Antibody Fv mutants against dual specificity protein phosphatase 1

The target is dual specificity protein phosphatase 1 from Mesangiospermae: MEMDRDLTVRLSALWNVICLKKSFKEDRIPCQIEEGLFLGSVGAAHNKDQLKKLNITHILTIACSLPPADPNDFVCKVVCVLDTREADIKQHFDDCFNFIDEGRRSGGVLVHCFAGISRSVTITVAYLMKKLGMNLTQALEHVKSRRPQAAPNIGFMVQLKDFETALQASRVDEMQLSNV

The starting Fv, numbered sequentially along each chain: VH: QVQLLESGGKLVKPGGSLRLSCAASGFTFSKYEMIWIRQAPGKGLEWISYINSSGSTTIYADSLMGRFTISRDNAKNSLYLQMNSLRTEDTAVYYCARLLYYSSSGDYGEEDEMHWGQGTLVTVSS VL: DIVMTQSPLSLPVTPGEPASISCRSSQSFLNGDGEIEFEWYLQKPGQSPQLLIYLVSNRASGVPDRFSGSGSGTDFTLKISRVEAEDAGVYYCMQDQVFPITFGGGTKVEIK

A model of the two together, with the target as the first chain:
């Protein structure tokens, strides 16, 4: 008898609960990417003492299955994106960038998803590209130097590559128009 | 019937160039992301390049060091691999493959599955 | 890079008996709300790899129901409930969730 798709999804949810407990035990410290910009898993997002020690005031959650970590103590924003190849994460870049900027002005922002590997990394890499002028290779290597497990899914990497091309085109146009 | 047929593999001297083709039939080629994989004689499988369905985005394995270019022509149902500055370690059977296609509903059918071609042998030897 | 480690490297099996192949990834694929892009292939002697299992547990078209895939996190298993002579070959696991796309080192199944 074949396992249907609903049963596969339920079994994956059970495994996620097991991995959530491991994250709370083993992946609880935000990784600093830039001044006031932190990246991590759900374990880091629930470590209040560490978040307050780091002067984090804002929590950005990039996931559909996670509630705001602690809305009473932090300014929280949830952006629902599945960690799938076909999910459109690029549509959320500007909104996420504005929240990150707000958090960095206030003290610090944690950008996280469930595992802190794909979705939150993608947003962070895109932010470094747009706001700090890094290309995709530079931004991803920068993030990996602080969080070695960083690995956006294939679809997110394609969207980051497209974003790089769009940013390069915009900079060329702006330089041509301002070349006086 | 989904078919992928690679061609263009032959003996080439080191430093030479070669263009591989992959002819697709039996499915809507323009819907699918495509990859090239190679297998050195007696060795395992190595992914070498990726191209999205429109052809606008390409990604390469770091080991290629900019020597290979993937491209596609959706009007001709064809995938290409341009290989330059060939080395003896590039000797392998080269496969094209289409990646799994996801519908927006998450339903999967026979036409959505991954398929590999039969491969074409590239030999780089002096 | 996600390293995919298969075990065993060689698996002699008597026809009619079960077989089990393990693939362990160096990094978890769990993400809370996504699909795991993980596949199994069989490469018979002199042939190209043929898809057996996609998305961890779904059998490809034409694959007999004696083949089943399971797993999550970092640990994945392919099972053959009753090995037949035509099942001989090299089995590979693959992940296409992140770049670079990576494969296991292969498990050679030999019929004894």
């Amino acid at each position: 008898m074949e396992m249907d798709r609903d049963l596969t999804v339920r079994l994956s949810a059970l495994w996620n609960v097991i991995c959530l407990k491991k994250s709370f035990k083993e992946d609880r410290i935000p990784c600093q990417i830039e001044e006031g910009l932190f990246l991590g898993s759900v374990g880091a997002a629930h470590n209040k003492d560490q978040l307050k020690k780091l002067n984090i005031t804002h929590i950005l959650t990039i996931a559909c299955s996670l509630p705001p970590a602690d809305p009473n103590d932090f300014v929280c924003k949830v952006v629902c994106v599945l960690d799938t190849r076909e999910a459109d994460i690029k549509q959320h870049f500007d909104d996420c960038f504005n929240f990150i900027d707000e958090g960095r002005r206030s003290g610090g922002v944690l950008v996280h998803c469930f595992a802190g590997i794909s979705r939150s990394v993608t947003i962070t890499v895109a932010y470094l590209m747009k706001k700090l002028g890094m290309n995709l290779t530079q931004a991803l290597e920068h993030v990996k130097s602080r969080r070695p497990q960083a690995a956006p899914n294939i679809g997110f990497m394609v969207q980051l590559k497209d974003f790089e091309t769009a940013l390069q085109a915009s900079r060329v146009d702006e330089m041509q128009l301002s070349n006086v | 019937q989904v078919q992928l047929l690679e061609s263009g593999g032959k003996l080439v001297k080191p430093g030479g160039s070669l263009r591989l083709s992959c002819a697709a039939s039996g499915f809507t080629f323009s819907k699918y992301e495509m990859i090239w994989i190679r297998q050195a004689p007696g060795k395992g499988l190595e992914w070498i390049s990726y191209i999205n369905s429109s052809g606008s985005t390409t990604i390469y394995a770091d080991s290629l060091m900019g020597r290979f270019t993937i491209s596609r022509d959706n009007a001709k149902n064809s995938l290409y691999l341009q290989m330059n500055s060939l080395r003896t370690e590039d000797t392998a059977v080269y496969y094209c493959a289409r990646l799994l296609y996801y519908s927006s509903s998450g339903d999967y059918g026979e036409e959505d599955e991954m398929h590999w071609g039969q491969g074409t042998l590239v030999t780089v030897s002096s | 890079d996600i390293v995919m480690t298969q075990s065993p490297l060689s698996l002699p099996v008597t026809p009619g008996e079960p077989a089990s192949i393990s693939c362990r990834s160096s990094q978890s694929f769990l993400n809370g709300d996504g699909e795991i892009e993980f596949e199994w292939y069989l490469q018979k002697p002199g042939q190209s790899p043929q898809l057996l299992i996609y998305l961890v547990s779904n059998r490809a078209s034409g694959v007999p129901d004696r083949f089943s895939g399971s797993g999550s996190g970092t640990d994945f298993t392919l099972k053959i409930s009753r090995v037949e002579a035509e099942d001989a070959g090299v089995y590979y696991c693959m992940q296409d969730q992140v770049f670079p796309i990576t494969f296991g080192g292969g498990t050679k199944v030999e019929i004894k």

All structures and outcomes here are computed predictions, not measurements.

What change in affinity results from heavy-chain p.Glu33Arg (CDR-H1) with light-chain p.Gly32Ala (CDR-L1)?

Prediction: Affinity falls, and the starting design remains the current lead. Heavy-chain Glu33 forms a salt bridge with target Arg85, whereas arginine puts like charges together. Light-chain Ala32 keeps the backbone hydrogen bond to target Asn16 and adds contact with Phe114, but light-chain Asn31 loses two hydrogen bonds. Repulsion is a plausible cause, though neither mutation is tested alone.

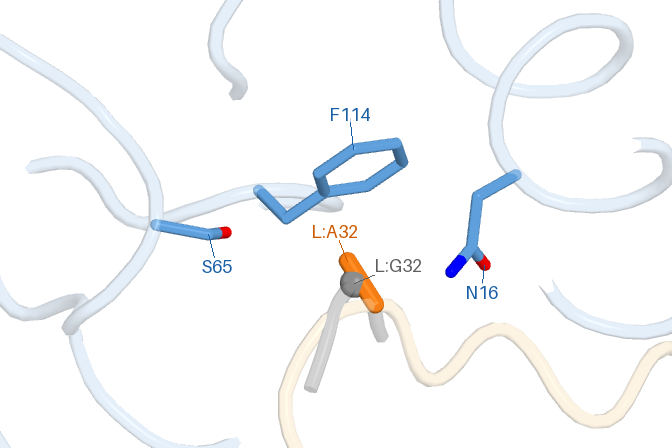
Light-chain p.Gly32Ala beside target Asn16, Ser65 and Phe114, with the old side chain gray, the new one orange and target residues blue. Throughout, dashed lines are the polar contacts of just the one model drawn; some don't hold up in repeat predictions, and the text doesn't count them.

Would you keep or drop the light-chain p.Ser57Asn mutant (CDR-L2)?

Prediction: Either way, binding hardly shifts, so the current lead stays. Serine only grazes target Thr8, and asparagine finds no lasting partner, suggesting a peripheral position.

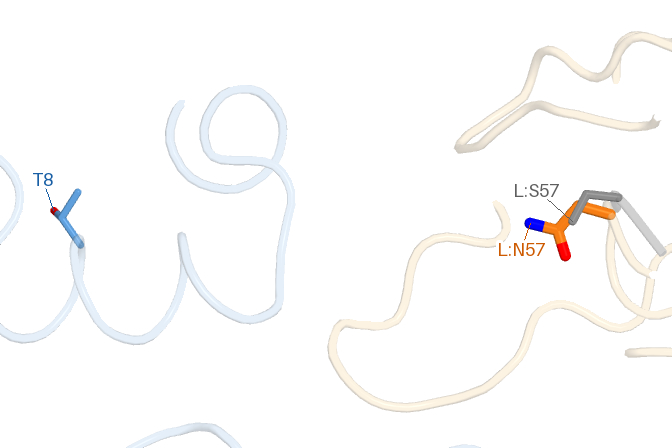
Light-chain p.Ser57Asn near target Thr8.

What is the binding consequence of light-chain p.Phe99Thr (CDR-L3)?

Prediction: Greatly reduced binding, and the mutant is dropped. Phenylalanine rests against Ile154 and Met157 on a target helix. Small, polar threonine probably cannot cover this hydrophobic patch, though the mutant cannot be placed reliably on the target.

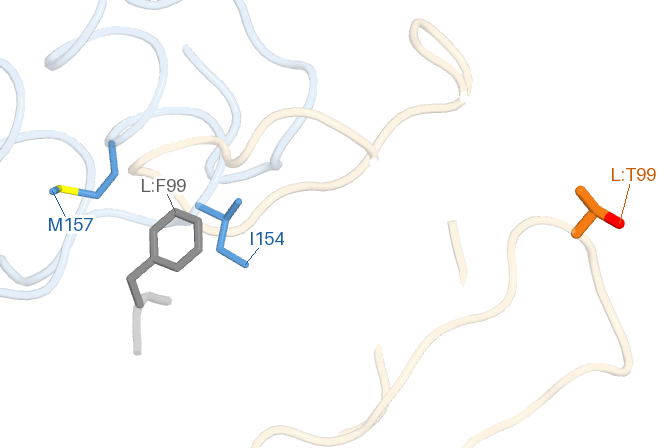
Light-chain p.Phe99Thr laid onto the earlier design's pose, with target Ile154 and Met157.

Does heavy-chain p.Glu33Trp with light-chain p.Asp96Tyr (CDR-L3) reduce affinity?

Prediction: Yes, sharply, so the current lead stands. Both original acids form salt bridges with target Arg85, and both become bulky, neutral aromatics. Lost charge pairing or crowding could be responsible, but the modelled complex is too uncertain to tell.

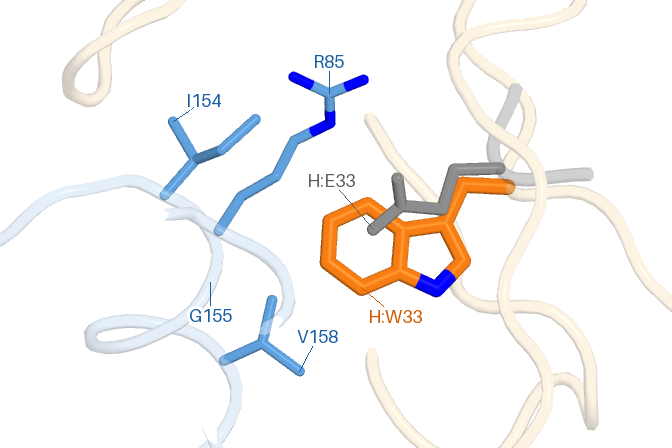
Heavy-chain p.Glu33Trp with target Arg85, Ile154, Gly155 and Val158.

How does heavy-chain p.Leu100Arg (CDR-H3) change affinity?

Prediction: It probably raises it, and this mutant becomes the current lead. Both residues hydrogen-bond to target Arg85 through their backbone. The new arginine brings positive charge near Arg85, and light-chain Glu35 now lies near target Glu86. These like-charge pairings do not explain the gain.

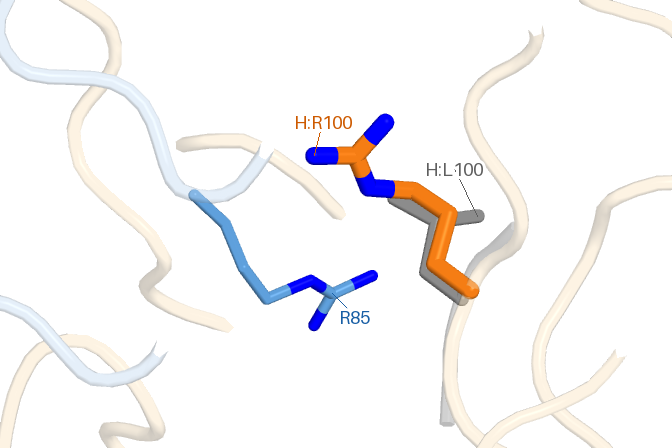
Heavy-chain p.Leu100Arg beside target Arg85.

What happens to affinity with heavy-chain p.Tyr108Arg (CDR-H3) and light-chain p.Asp96Ser?

Prediction: Affinity rises, and both mutations are carried forward. Heavy-chain position 108 has no persistent target contact before or after. Light-chain Ser96 gives up the salt bridge to target Arg85 and merely brushes Ile154, while light-chain Ile101 loses its contact with Ile154. The contacts do not account for the improvement, but that salt bridge appears dispensable here.

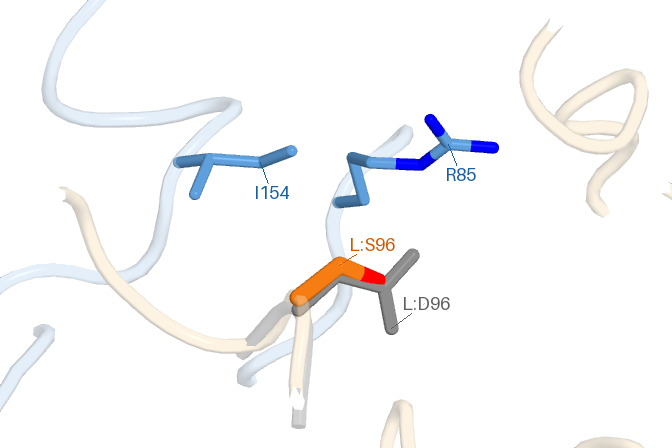
Light-chain p.Asp96Ser with target Arg85 and Ile154.

Would you keep or drop heavy-chain p.Ile59Trp (CDR-H2) with light-chain p.Gln97Val (CDR-L3)?

Prediction: Keep them; binding improves, making this the current lead. Heavy-chain Ile59 touches target Lys161, whereas tryptophan lies against Met157. Light-chain Val97 preserves the backbone-to-backbone hydrogen bond with target Ile154. Heavy-chain Tyr50 and light-chain Ile101 also gain contact with Ile154, although heavy-chain Tyr102 leaves Arg85. Fuller burial of the hydrophobic helix face may explain the pair's benefit.

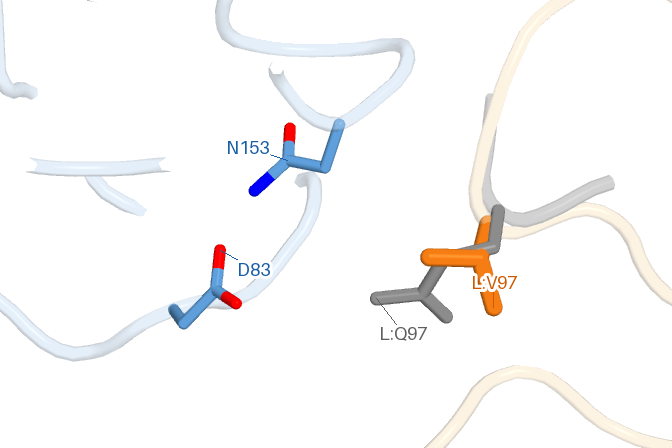
Light-chain p.Gln97Val with target Asp83 and Asn153.

What do heavy-chain p.Thr58Ser (CDR-H2) and p.Gly109Ser (CDR-H3) together mean for binding?

Prediction: Essentially unaltered binding, and neither is retained. Neither position engages the target consistently before or after, which probably leaves these small changes little to affect.

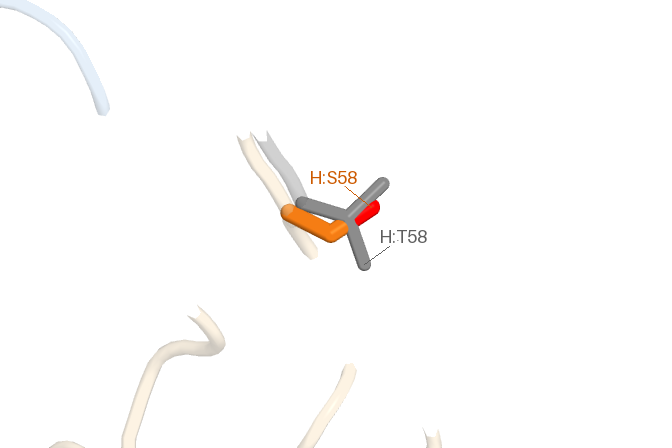
Heavy-chain p.Thr58Ser, with no target residue close enough to be drawn.

Does heavy-chain p.Tyr50Phe (CDR-H2) with light-chain p.Arg59Asn (CDR-L2) reduce affinity?

Prediction: No, it stays about level, and the current lead is kept. Heavy-chain Phe50 covers target Ile154 and Val158 as tyrosine does, suggesting that the hydroxyl is unnecessary. Light-chain position 59 makes no stable target contact with either side chain.

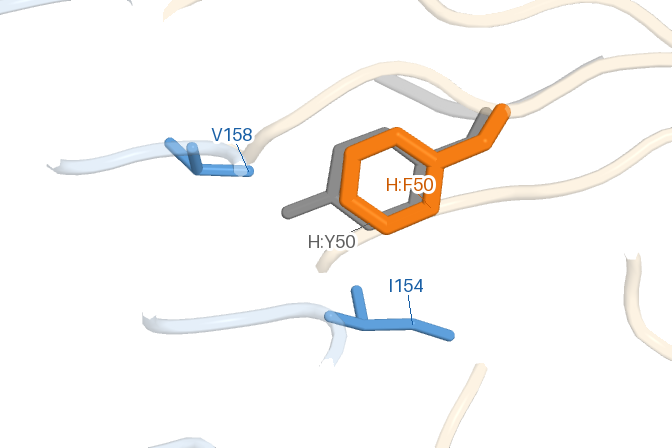
Heavy-chain p.Tyr50Phe beside target Ile154 and Val158.

How do light-chain p.Gln27Thr and p.Gly32Trp, both in CDR-L1, change affinity?

Prediction: They probably leave it about the same, and neither is adopted. The shorter Thr27 loses glutamine's hydrogen bond to the backbone of target Gln149. Where glycine only skims the surface, Trp32 presses against target Asn16, Ser65, Leu66 and Phe114. Light-chain Ser28 and Asn31 gain hydrogen bonds to target Trp15 and Ser12, respectively. Gains and losses may cancel, or both may be minor.

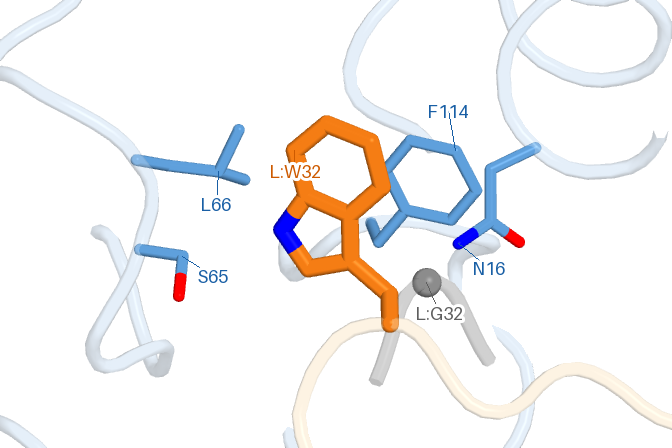
Light-chain p.Gly32Trp with target Asn16, Ser65, Leu66 and Phe114.

What change in affinity results from light-chain p.Ser96Leu?

Prediction: Affinity holds roughly steady, so serine stays. Leucine turns a glancing contact with target Ile154 into hydrophobic packing. However, heavy-chain Tyr50 loses its own contact with Ile154, and light-chain Gln27 loses its hydrogen bond to target Gln149. One contact seems to replace another.

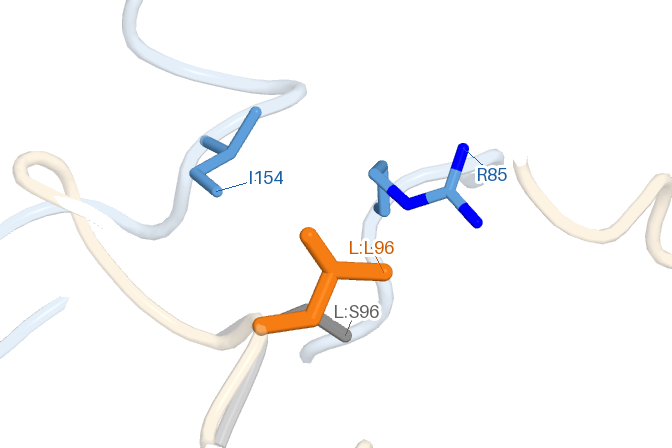
Light-chain p.Ser96Leu with target Arg85 and Ile154.

Would you keep or drop heavy-chain p.Thr57Val (CDR-H2) with heavy-chain p.Arg100His?

Prediction: Either way, binding is much the same, and the current lead remains. Valine, similar in shape to threonine, keeps the contacts with target Val158 and Lys161 but lacks the hydroxyl that bonds to Asp162. Histidine keeps the backbone hydrogen bond to target Arg85 without the like-charge pairing. Light-chain Gln27 again loses its hydrogen bond. Neither mutated side chain's original chemistry looks essential, although opposing effects could be hidden.

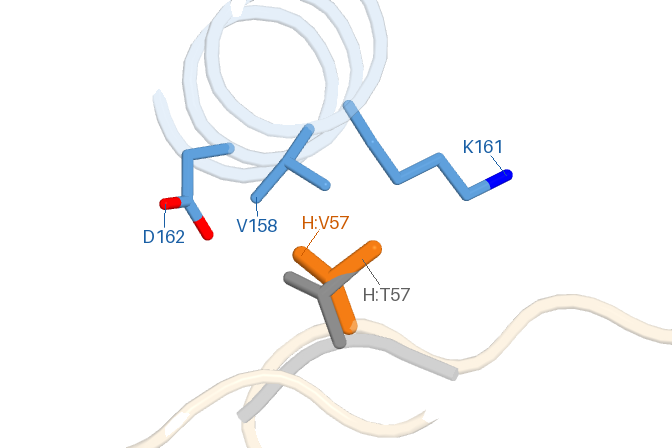
Heavy-chain p.Thr57Val with target Val158, Lys161 and Asp162.

What is the binding consequence of heavy-chain p.Tyr50Leu with heavy-chain p.Arg100Thr?

Prediction: Severely reduced binding, so both are discarded. Leucine removes the ring that covers target Ile154 and Val158. Threonine branches next to the backbone that bonds to target Arg85, and might distort that loop. No dependable complex emerges, and either mutation could be responsible.

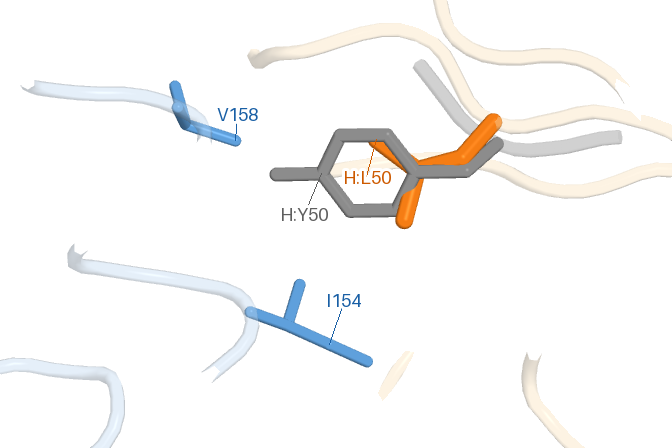
Heavy-chain p.Tyr50Leu with target Ile154 and Val158.

Does heavy-chain p.Glu33Asp with heavy-chain p.Trp59Ile reduce affinity?

Prediction: Yes, it does, and the current lead is unchanged. Aspartate keeps the charge but loses the salt bridge to target Arg85, presumably because it is too short. Light-chain Glu37 loses its bridge to Arg85 too. Isoleucine returns to target Lys161 in place of Met157, while heavy-chain Tyr50 and light-chain Ile101 lose contact with Ile154. Both patches suffer, so the blame cannot be divided.

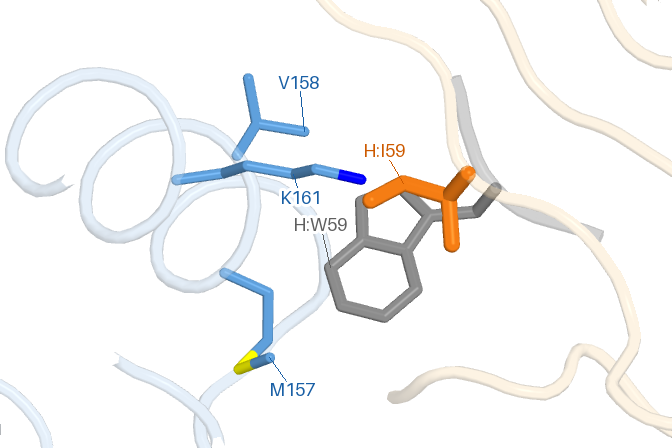
Heavy-chain p.Trp59Ile with target Met157, Val158 and Lys161.

The best design overall carries heavy-chain p.Ile59Trp, p.Leu100Arg and p.Tyr108Arg with light-chain p.Asp96Ser and p.Gln97Val. It is predicted to bind far better than the starting Fv, through a confidently modelled interface.

Its sequence is: VH: QVQLLESGGKLVKPGGSLRLSCAASGFTFSKYEMIWIRQAPGKGLEWISYINSSGSTTWYADSLMGRFTISRDNAKNSLYLQMNSLRTEDTAVYYCARLRYYSSSGDRGEEDEMHWGQGTLVTVSS VL: DIVMTQSPLSLPVTPGEPASISCRSSQSFLNGDGEIEFEWYLQKPGQSPQLLIYLVSNRASGVPDRFSGSGSGTDFTLKISRVEAEDAGVYYCMQSVVFPITFGGGTKVEIK

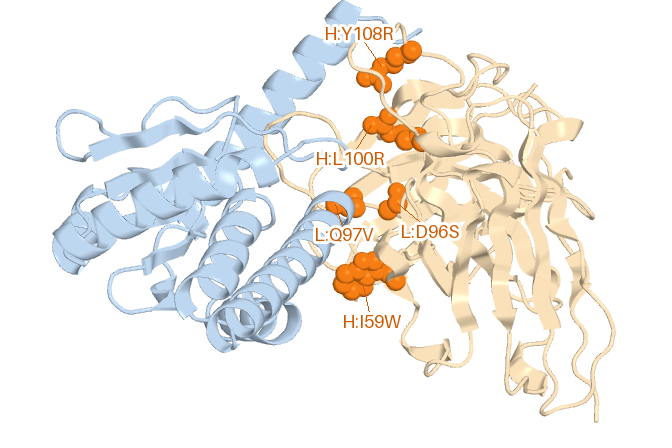
The final complex, with the target pale blue, the binder pale orange and side chains that differ from the start as orange spheres.

The predictions favor hydrophobic cover over target Ile154, Met157 and Val158. Light-chain Phe99 has the clearest support, accompanied by an aromatic ring at heavy-chain 50 and by heavy-chain Trp59 paired with light-chain Val97.

At target Arg85, they favor an acid with enough reach at heavy-chain 33: every mutant replacing this glutamate fares worse, though each carries a second mutation. Light-chain Glu37 supplies another salt bridge, while light-chain 96 can be serine or leucine. Heavy-chain 100 bonds through its backbone, with arginine preferred to leucine and histidine apparently tolerated. Light-chain Asp33 pairs with target Arg119, but its importance is untested.

The predictions argue against a small polar residue at light-chain 99, bulky aromatics replacing both heavy-chain Glu33 and light-chain Asp96, and heavy-chain Leu50 combined with Thr100. Added contacts at light-chain 32 or 96 bring no clear predicted benefit in the mutants tried.